# Minibinder mutations against a Mycoplasmopsis agassizii tRNA-binding domain-containing protein

The target was a tRNA-binding domain-containing protein from Mycoplasmopsis agassizii.

Target sequence: MIAIFIFYIIIKNMSIYIKNQAFKNSLLISIDSAQKVSKTLDFDTFSLLFAQNNLVGVNFFEVPSDVLKKFNFSYGSLTAELRETLNSLISEKIKDHPEYLIPQKNNYLSAQIIDIKKHENSNNLDFVTLKADQEYEVVTNLKGLKIGDNVTVATLGTLLANGKVVGYEKIANHFSKVMLVSEKTMKISEELKPYSSNLEIGKEILFTWKI

Starting minibinder: MVEDLLIKLYKRIIGNPNFRINKLGAFELMIEILEDLYKNYKDEELKELLEDVKEDIKKWKNGEYDEDEAKLIIIQLVAYIRFLFKKLKRERKQ

In silico complex, binder last:
């Protein structure tokens, strides 16, 4: 029972990858893109990006074709299997450095709206309370929100499909620890309506962007 | 120095996730860097990349990229140019 539960948790945790065929088998891994990179460690075929002592990104170059074939999209969630594959490339070159390995990170979570309040000083903004892995209060301009709706949030530091980063900034003087994402943000449609998953509340959502 | 320009560009873009930069200017600076690197190293991969960046300028000017797509392309280009430069420097010392 415990071993099965641990394996299930590992499979669900991800970072974000970017793949572009024009750059000779390159993969850029975003772990936390909201932090300023203070140090880059370069190796022959990859670079580790640190903010202070925290690994926040990894850039792979000249990725072997048999590894690259496992990455089917230009943007996507780094599954546990893909993360393990990339960490094997790091471990082949560098031993005894667990801080150099790509960690688990939840980027997108299924959430449920449990409260909505209008912002007194703005007609276009709502305060929304969400239940996911914990409760969050966010400010959003998304329309069509209803209590009980399943929606999607992106966590701090997530590199979004549209190239923006969920950062440590206030919106209407409110600090939101997650971002409520729309179909437009996720490159699903041009609509600013919330993206709805059919996943259990608090579960990590896997995203891919078609090439 | 072209090397210094590349280092400054890398730090501004890779070291600052919320960077603001003129996209046309960034592509043009990368062309300038790549042309100078190609003169020094004569590497075919640099030449191929130079042509790809020239195509990216055309796509940007023609409105084929939105602002966020261009930002992601610039991030990838800067990271790749830096990688190629370091690879070529290392190979020349051998």
């Amino acid at each position: 029972m415990i071993a099965i539960f641990i394996f299930y948790i590992i499979i669900k945790n991800m970072s974000i990858y970017i793949k572009n065929q024009a750059f000779k088998n390159s993969l850029l891994i975003s772990i936390d893109s909201a932090q300023k990179v203070s140090k880059t460690l370069d190796f022959d075929t990859f670079s580790l990006l640190f903010a202070q002592n925290n690994l926040v990104g990894v850039n792979f170059f000249e990725v072997p074709s048999d590894v690259l074939k496992k990455f089917n999209f230009s943007y996507g969630s780094l599954t546990a299997e893909l993360r393990e594959t990339l960490n094997s490339l790091i471990s082949e070159k560098i031993k005894d450095h667990p801080e150099y390995l790509i960690p688990q990170k939840n980027n997108y979570l299924s959430a449920q709206i449990i409260d909505i309040k209008k912002h007194e000083n703005s007609n276009n903004l709502d305060f929304v309370t969400l239940k996911a892995d914990q409760e969050y209060e966010v400010v959003t301009n998304l329309k069509g929100l209803k209590i009980g709706d399943n929606v999607t949030v992106a966590t701090l530091g997530t590199l979004l499909a549209n190239g923006k980063v969920v950062g440590y900034e206030k919106i209407a003087n409110h600090f939101s620890k997650v971002m409520l994402v729309s179909e437009k943000t996720m490159k699903i449609s041009e609509e600013l309506k919330p993206y709805s998953s059919n996943l259990e509340i608090g579960k990590e959502i896997l995203f891919t962007w078609k090439i | 120095m072209v090397e210094d320009l590349l280092i400054k560009l890398y730090k501004r873009i890779i070291g600052n996730p919320n960077f603001r930069i003129n996209k046309l200017g960034a592509f043009e600076l990368m062309i300038e860097i790549l042309e100078d690197l190609y003169k020094n190293y004569k590497d075919e991969e640099l030449k191929e990349l130079l042509e790809d960046v020239k195509e990216d300028i055309k796509k940007w000017k023609n409105g084929e990229y939105d602002e966020d797509e261009a930002k992601l392309i610039i991030i990838q280009l800067v990271a790749y140019i830096r990688f190629l430069f370091k690879k070529l420097k290392r190979e020349r010392k051998q």

Every structure and outcome here came from prediction, with nothing measured experimentally.

## Helix 4 and the target's F61

The first step was F83Y, in the binder's fourth helix, where the phenylalanine lay against target F61 and E62. The variant ranked about level with the parent sequence and was set aside. Tyrosine kept that packing and hydrogen-bonded to E62, but an exposed bond competes with water and may have been worth little.

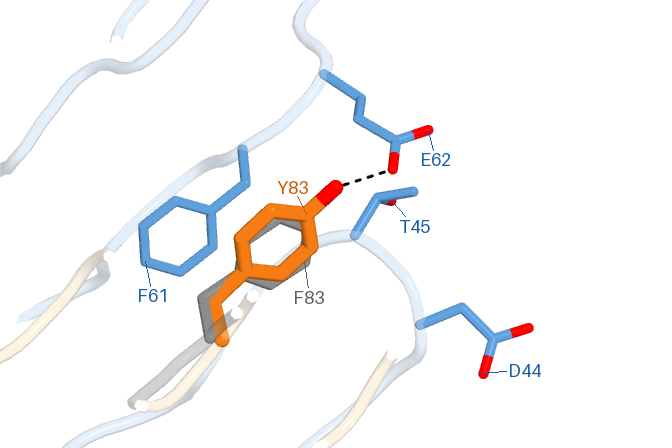
F83Y beside target F61 and E62, with the old side chain gray, the new one orange and target residues blue. Throughout, dashed lines are the polar contacts of just the one model drawn; the text counts only contacts that most of the models share.

F83I replaced the same ring with a branched aliphatic group. It ranked far lower, and the binder could no longer be placed reliably. Isoleucine probably could not reproduce the ring's broad contact with target F61.

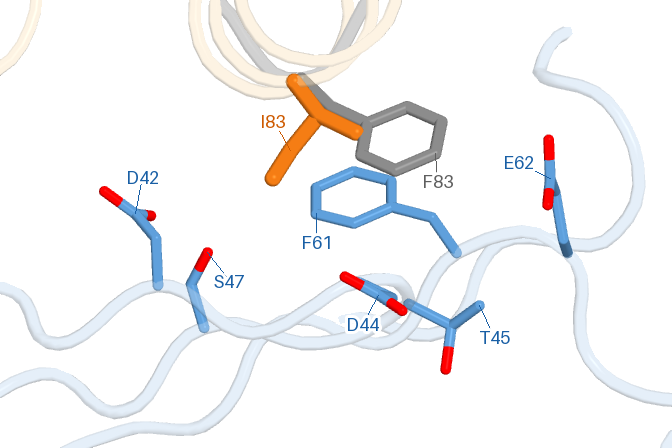
F83I, overlaid on the parent's pose, near target F61 and E62.

Next came Q76E/A79L. Binder Q76 rested on target I18, F23 and L28, while A79 only grazed N59 and F61. The pair ranked far lower, with no dependable pose. A charge among hydrophobic residues or crowding by leucine could each have been responsible.

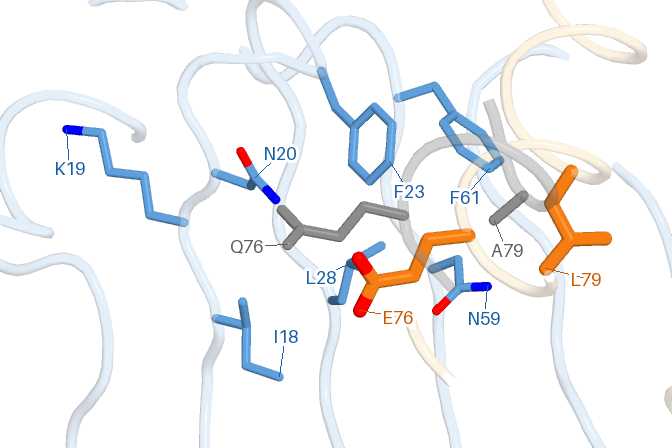
Q76E/A79L among target I18, F23, L28, N59 and F61.

## The patch around target L159 and K187

L72F enlarged a binder residue that sat on target L159 and G163. This design ranked higher and became the parent sequence. The ring kept those partners and also reached I18, A161 and I211, suggesting that it covered a hydrophobic patch that leucine had only partly filled.

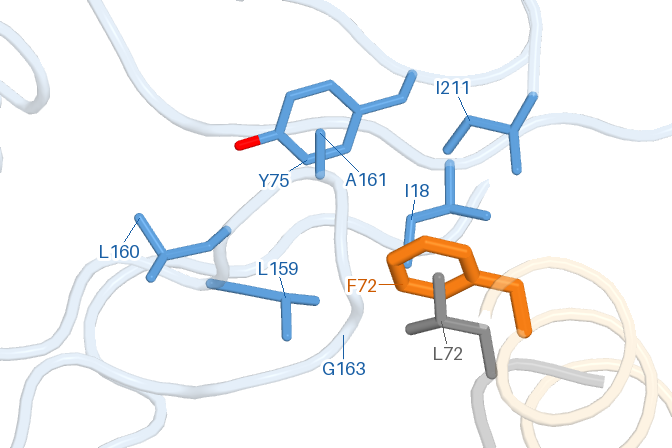
L72F with target I18, L159, A161, G163 and I211.

E48A/D66E altered two binder acids, which formed salt bridges with target K24 and K187, respectively. The ranking hardly moved, and neither mutation was kept. E66 still paired with K187, whereas A48 had no steady partner, so the K24 bridge seemed dispensable.

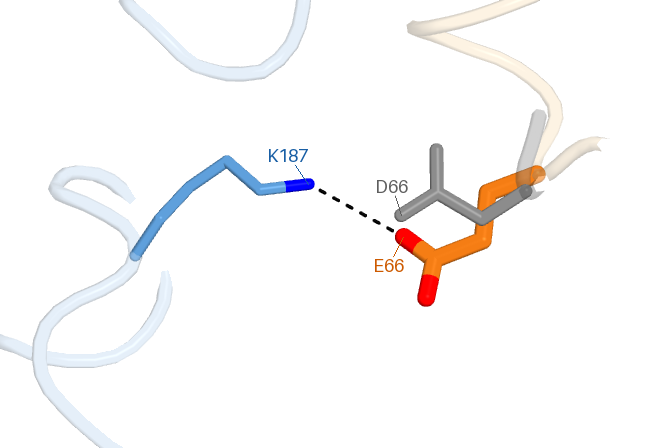
D66E beside target K187.

## Along helix 4, from target F23 to D44

F83Y/K87P changed the ring on target F61 and E62 together with the lysine that paired with E62. It ranked far lower and yielded no trustworthy complex. Since F83Y alone had been tolerated earlier, proline was the likelier cause: it removed the charge and lacks the backbone NH that a helix needs.

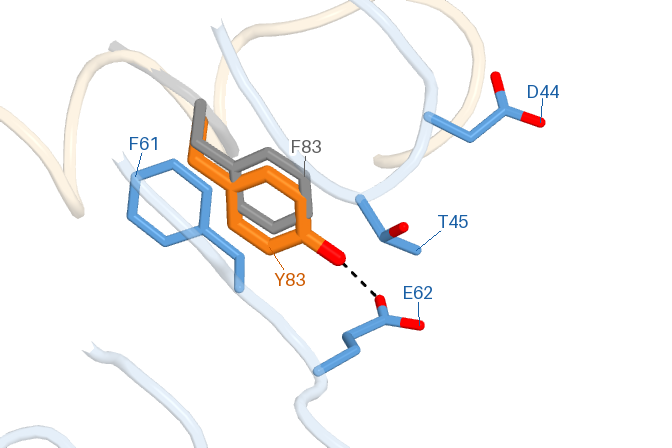
F83Y near target F61 and E62.

The following step was P17A/Q76G. Binder P17, in a loop, touched target S33; Q76 lay on I18, F23 and L28 and hydrogen-bonded to the I18 backbone. The combination ranked higher, and both mutations joined L72F in the parent sequence.

Neither new residue made more than glancing contact. Elsewhere, binder F72 gained target Y75, I73 moved from F23 to N20, and D52 paired with K24. Removing the glutamine may have let the helix settle differently, though the two mutations were never separated.

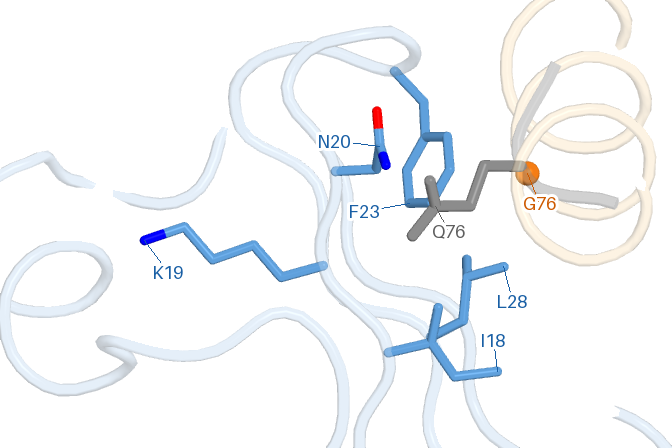
Q76G facing target I18, F23 and L28.

In Y80L/F83Y, both original binder rings touched target F61, with Y80 also on F23 and F83 on E62. The result ranked lower. Leucine kept the same partners and Y83 bonded to E62, but the distant hydrogen bond from binder Y10 to target T40 disappeared. The local contacts did not explain the drop.

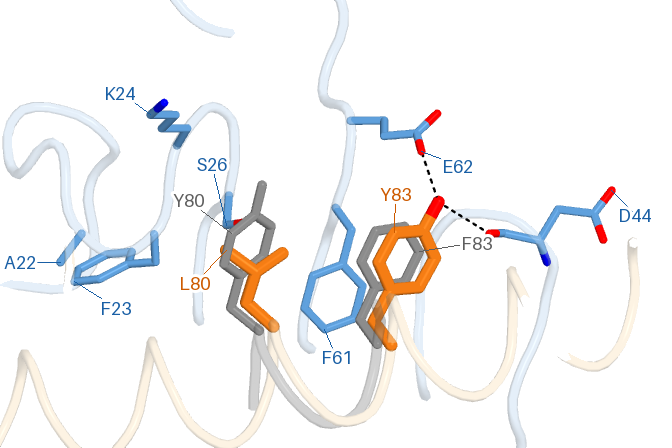
Y80L/F83Y with target F23, F61 and E62.

Y80K/F83Y changed the same two rings, this time putting lysine at 80. It ranked about even with the parent sequence, which stayed. K80 left target F61 but held F23 and hydrogen-bonded to the K24 backbone, while Y83 bonded to E62 and the D44 backbone. These gains may have offset losses that included binder R90's salt bridge to D44.

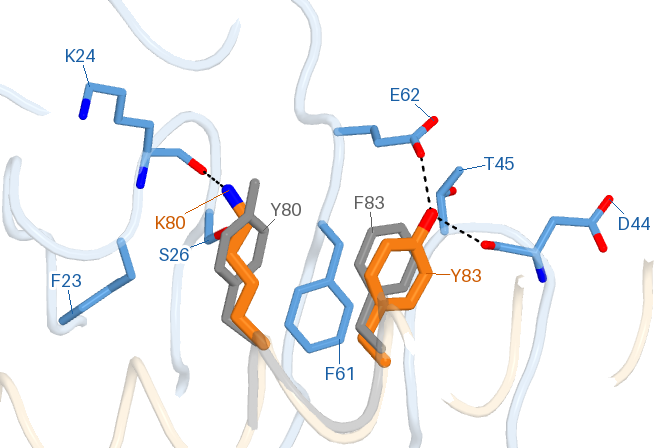
Y80K/F83Y with target F23, K24, D44, F61 and E62.

F83Y was then tried alone on the current parent sequence, where F83 still lay on target F61 and E62. Its rank was essentially unchanged, so phenylalanine remained. The hydroxyl again found E62, and this neutral result pointed to leucine as the liability in Y80L/F83Y.

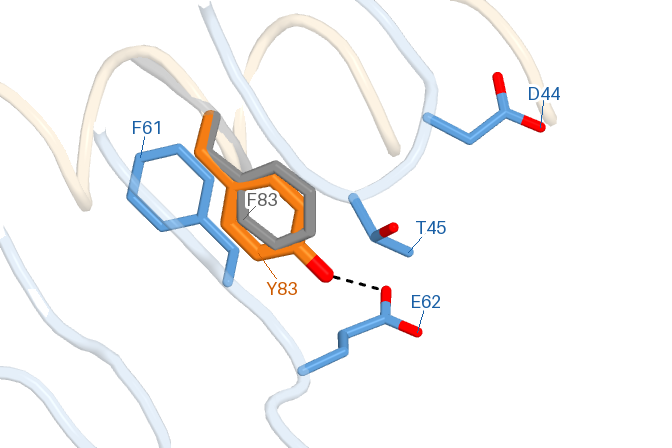
F83Y next to target D44, T45, F61 and E62.

L49I/F83V combined a mutation in helix 3, where L49 merely brushed target A22, with replacement of the ring on F61 and E62. The design ranked far lower and lacked a credible pose. Given the isoleucine result, valine at 83 was the main suspect, although L49I was not tested alone.

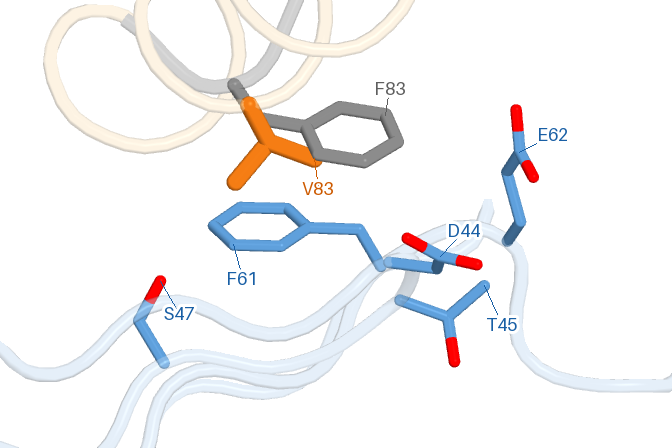
F83V, overlaid on the parent's pose, near target F61 and E62.

A79V added bulk to a binder alanine that now packed against target F61. The ranking stayed much the same, and the mutation was not adopted. Valine also reached L28, so there appeared to be room for a slightly larger group but little to gain.

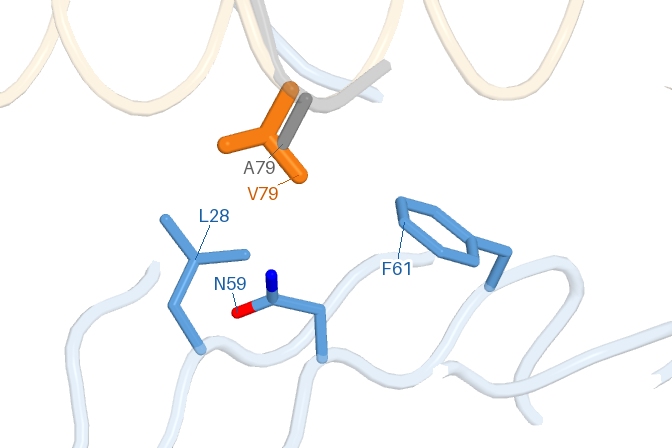
A79V with target L28, N59 and F61.

## The charged edges of the interface

K87H exchanged the binder lysine that formed a salt bridge with target E62. This one ranked lower. Histidine, shorter and mostly uncharged at neutral pH, made no lasting target contact, which suggested that the bridge mattered.

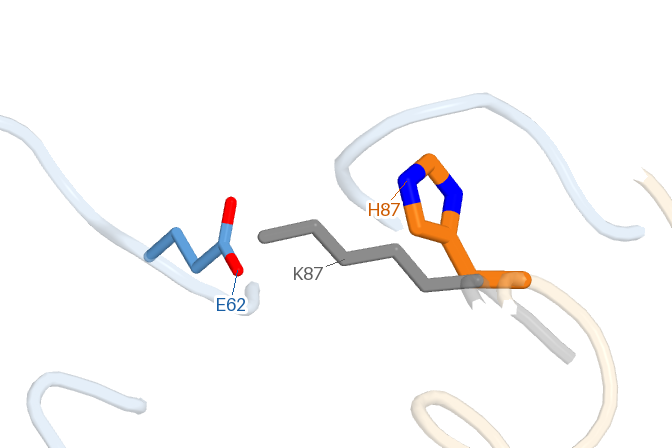
K87H near target E62.

F83Y/R90K changed the ring on target F61 and E62 and the arginine that packed and paired with D44. It ranked alongside the parent sequence without displacing it. Y83 made its usual bond to E62, and K90 lost the packing but kept the salt bridge, so either positive side chain seemed adequate there.

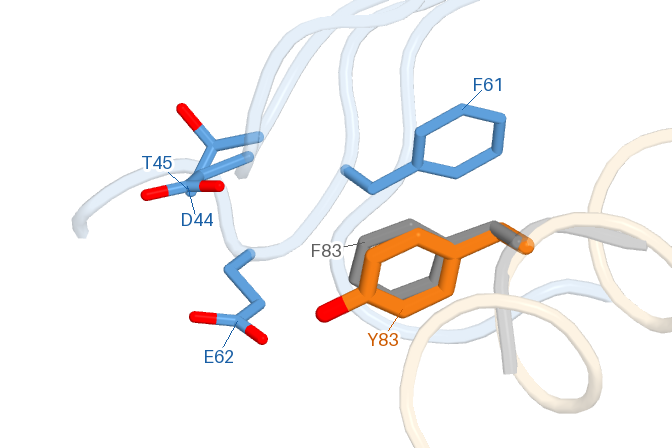
F83Y near target D44, F61 and E62.

D68Q/K86R touched opposite ends of helix 4. Binder D68 lay on target N162 and formed a salt bridge with K187, while K86 rested against D42. The pair ranked higher, and both were carried into the parent sequence.

Q68 traded the salt bridge for a hydrogen bond to K187 and extended its packing to G163 and I211. R86 formed a salt bridge with D42 and hydrogen-bonded to the F43 backbone, as arginine's broad guanidinium group allows. Either or both could have produced the gain.

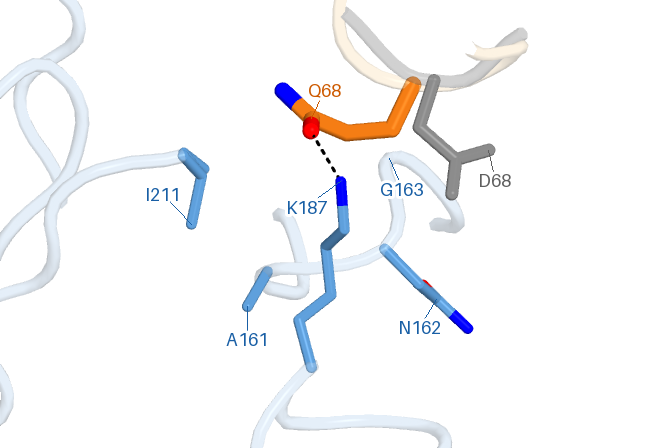
D68Q with target N162, G163, K187 and I211.

F83L/R90G replaced both the ring on target F61 and E62 and the arginine paired with D44. The variant ranked far lower, with no reliable placement. It had lost an aromatic surface and a positive charge, and glycine may have loosened the helix, so the cause could not be assigned to one mutation.

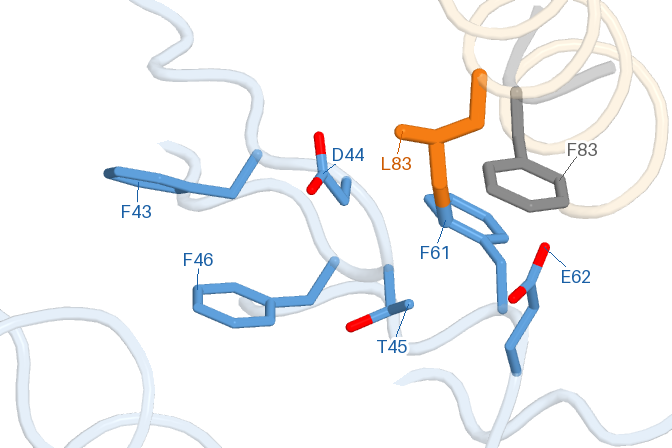
F83L near target D44, F61 and E62.

F83K/R90D put lysine and aspartate at those same binder positions, facing target F61 and D44. It too ranked far lower, and its pose was uncertain. Lysine probably substituted poorly for the ring, and aspartate would be expected to repel D44.

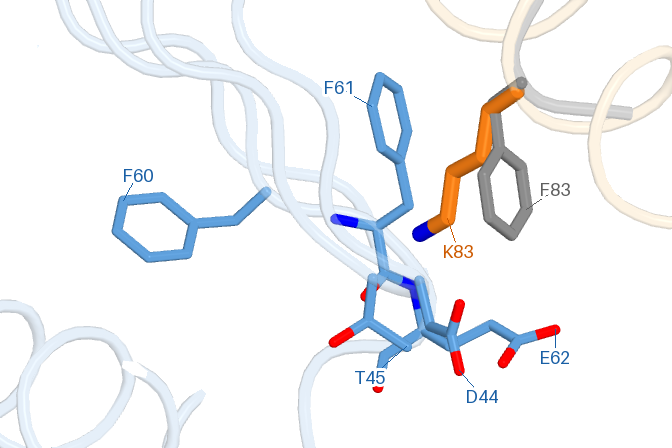
F83K, overlaid on the parent's pose, near target D44, F61 and E62.

## The resulting interface

The best design carried P17A/D68Q/L72F/Q76G/K86R. It ranked far higher than the starting minibinder, with a confidently predicted interface.

Its sequence was: MVEDLLIKLYKRIIGNANFRINKLGAFELMIEILEDLYKNYKDEELKELLEDVKEDIKKWKNGEYDEQEAKFIIIGLVAYIRFLFRKLKRERKQ

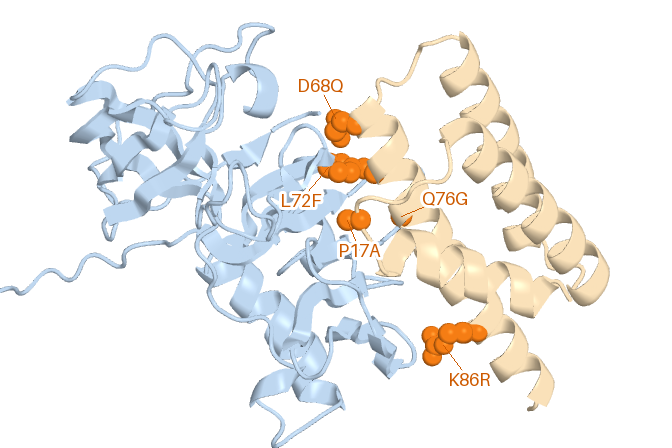
The whole final complex, with the target pale blue, the binder pale orange and side chains that differ from the start as orange spheres.

The predictions favored a fourth helix anchored by aromatic side chains. Binder position 72 did better with phenylalanine than leucine on the patch around target I18, L159 and I211. Position 83 needed phenylalanine or tyrosine against target F61: every design without a ring there ranked far lower, though only isoleucine was tested alone.

Between those anchors, the models favored glycine at 76, as part of a paired mutation, and accepted alanine or valine at 79. Tyrosine at 80 suited target F23 and F61; alongside F83Y, lysine was tolerated there and leucine was not.

Toward the helix's end, the predictions favored positive charges facing the target's acids: R82 and R86 at D42, K87 at E62, and arginine or lysine at 90 for D44. At the other end, Q68, introduced with R86, joined an acid at 66 in engaging target K187. The changes to avoid were loss of the ring at 83, histidine or proline at 87, the Q76E/A79L pair and, less certainly, glycine or aspartate at 90.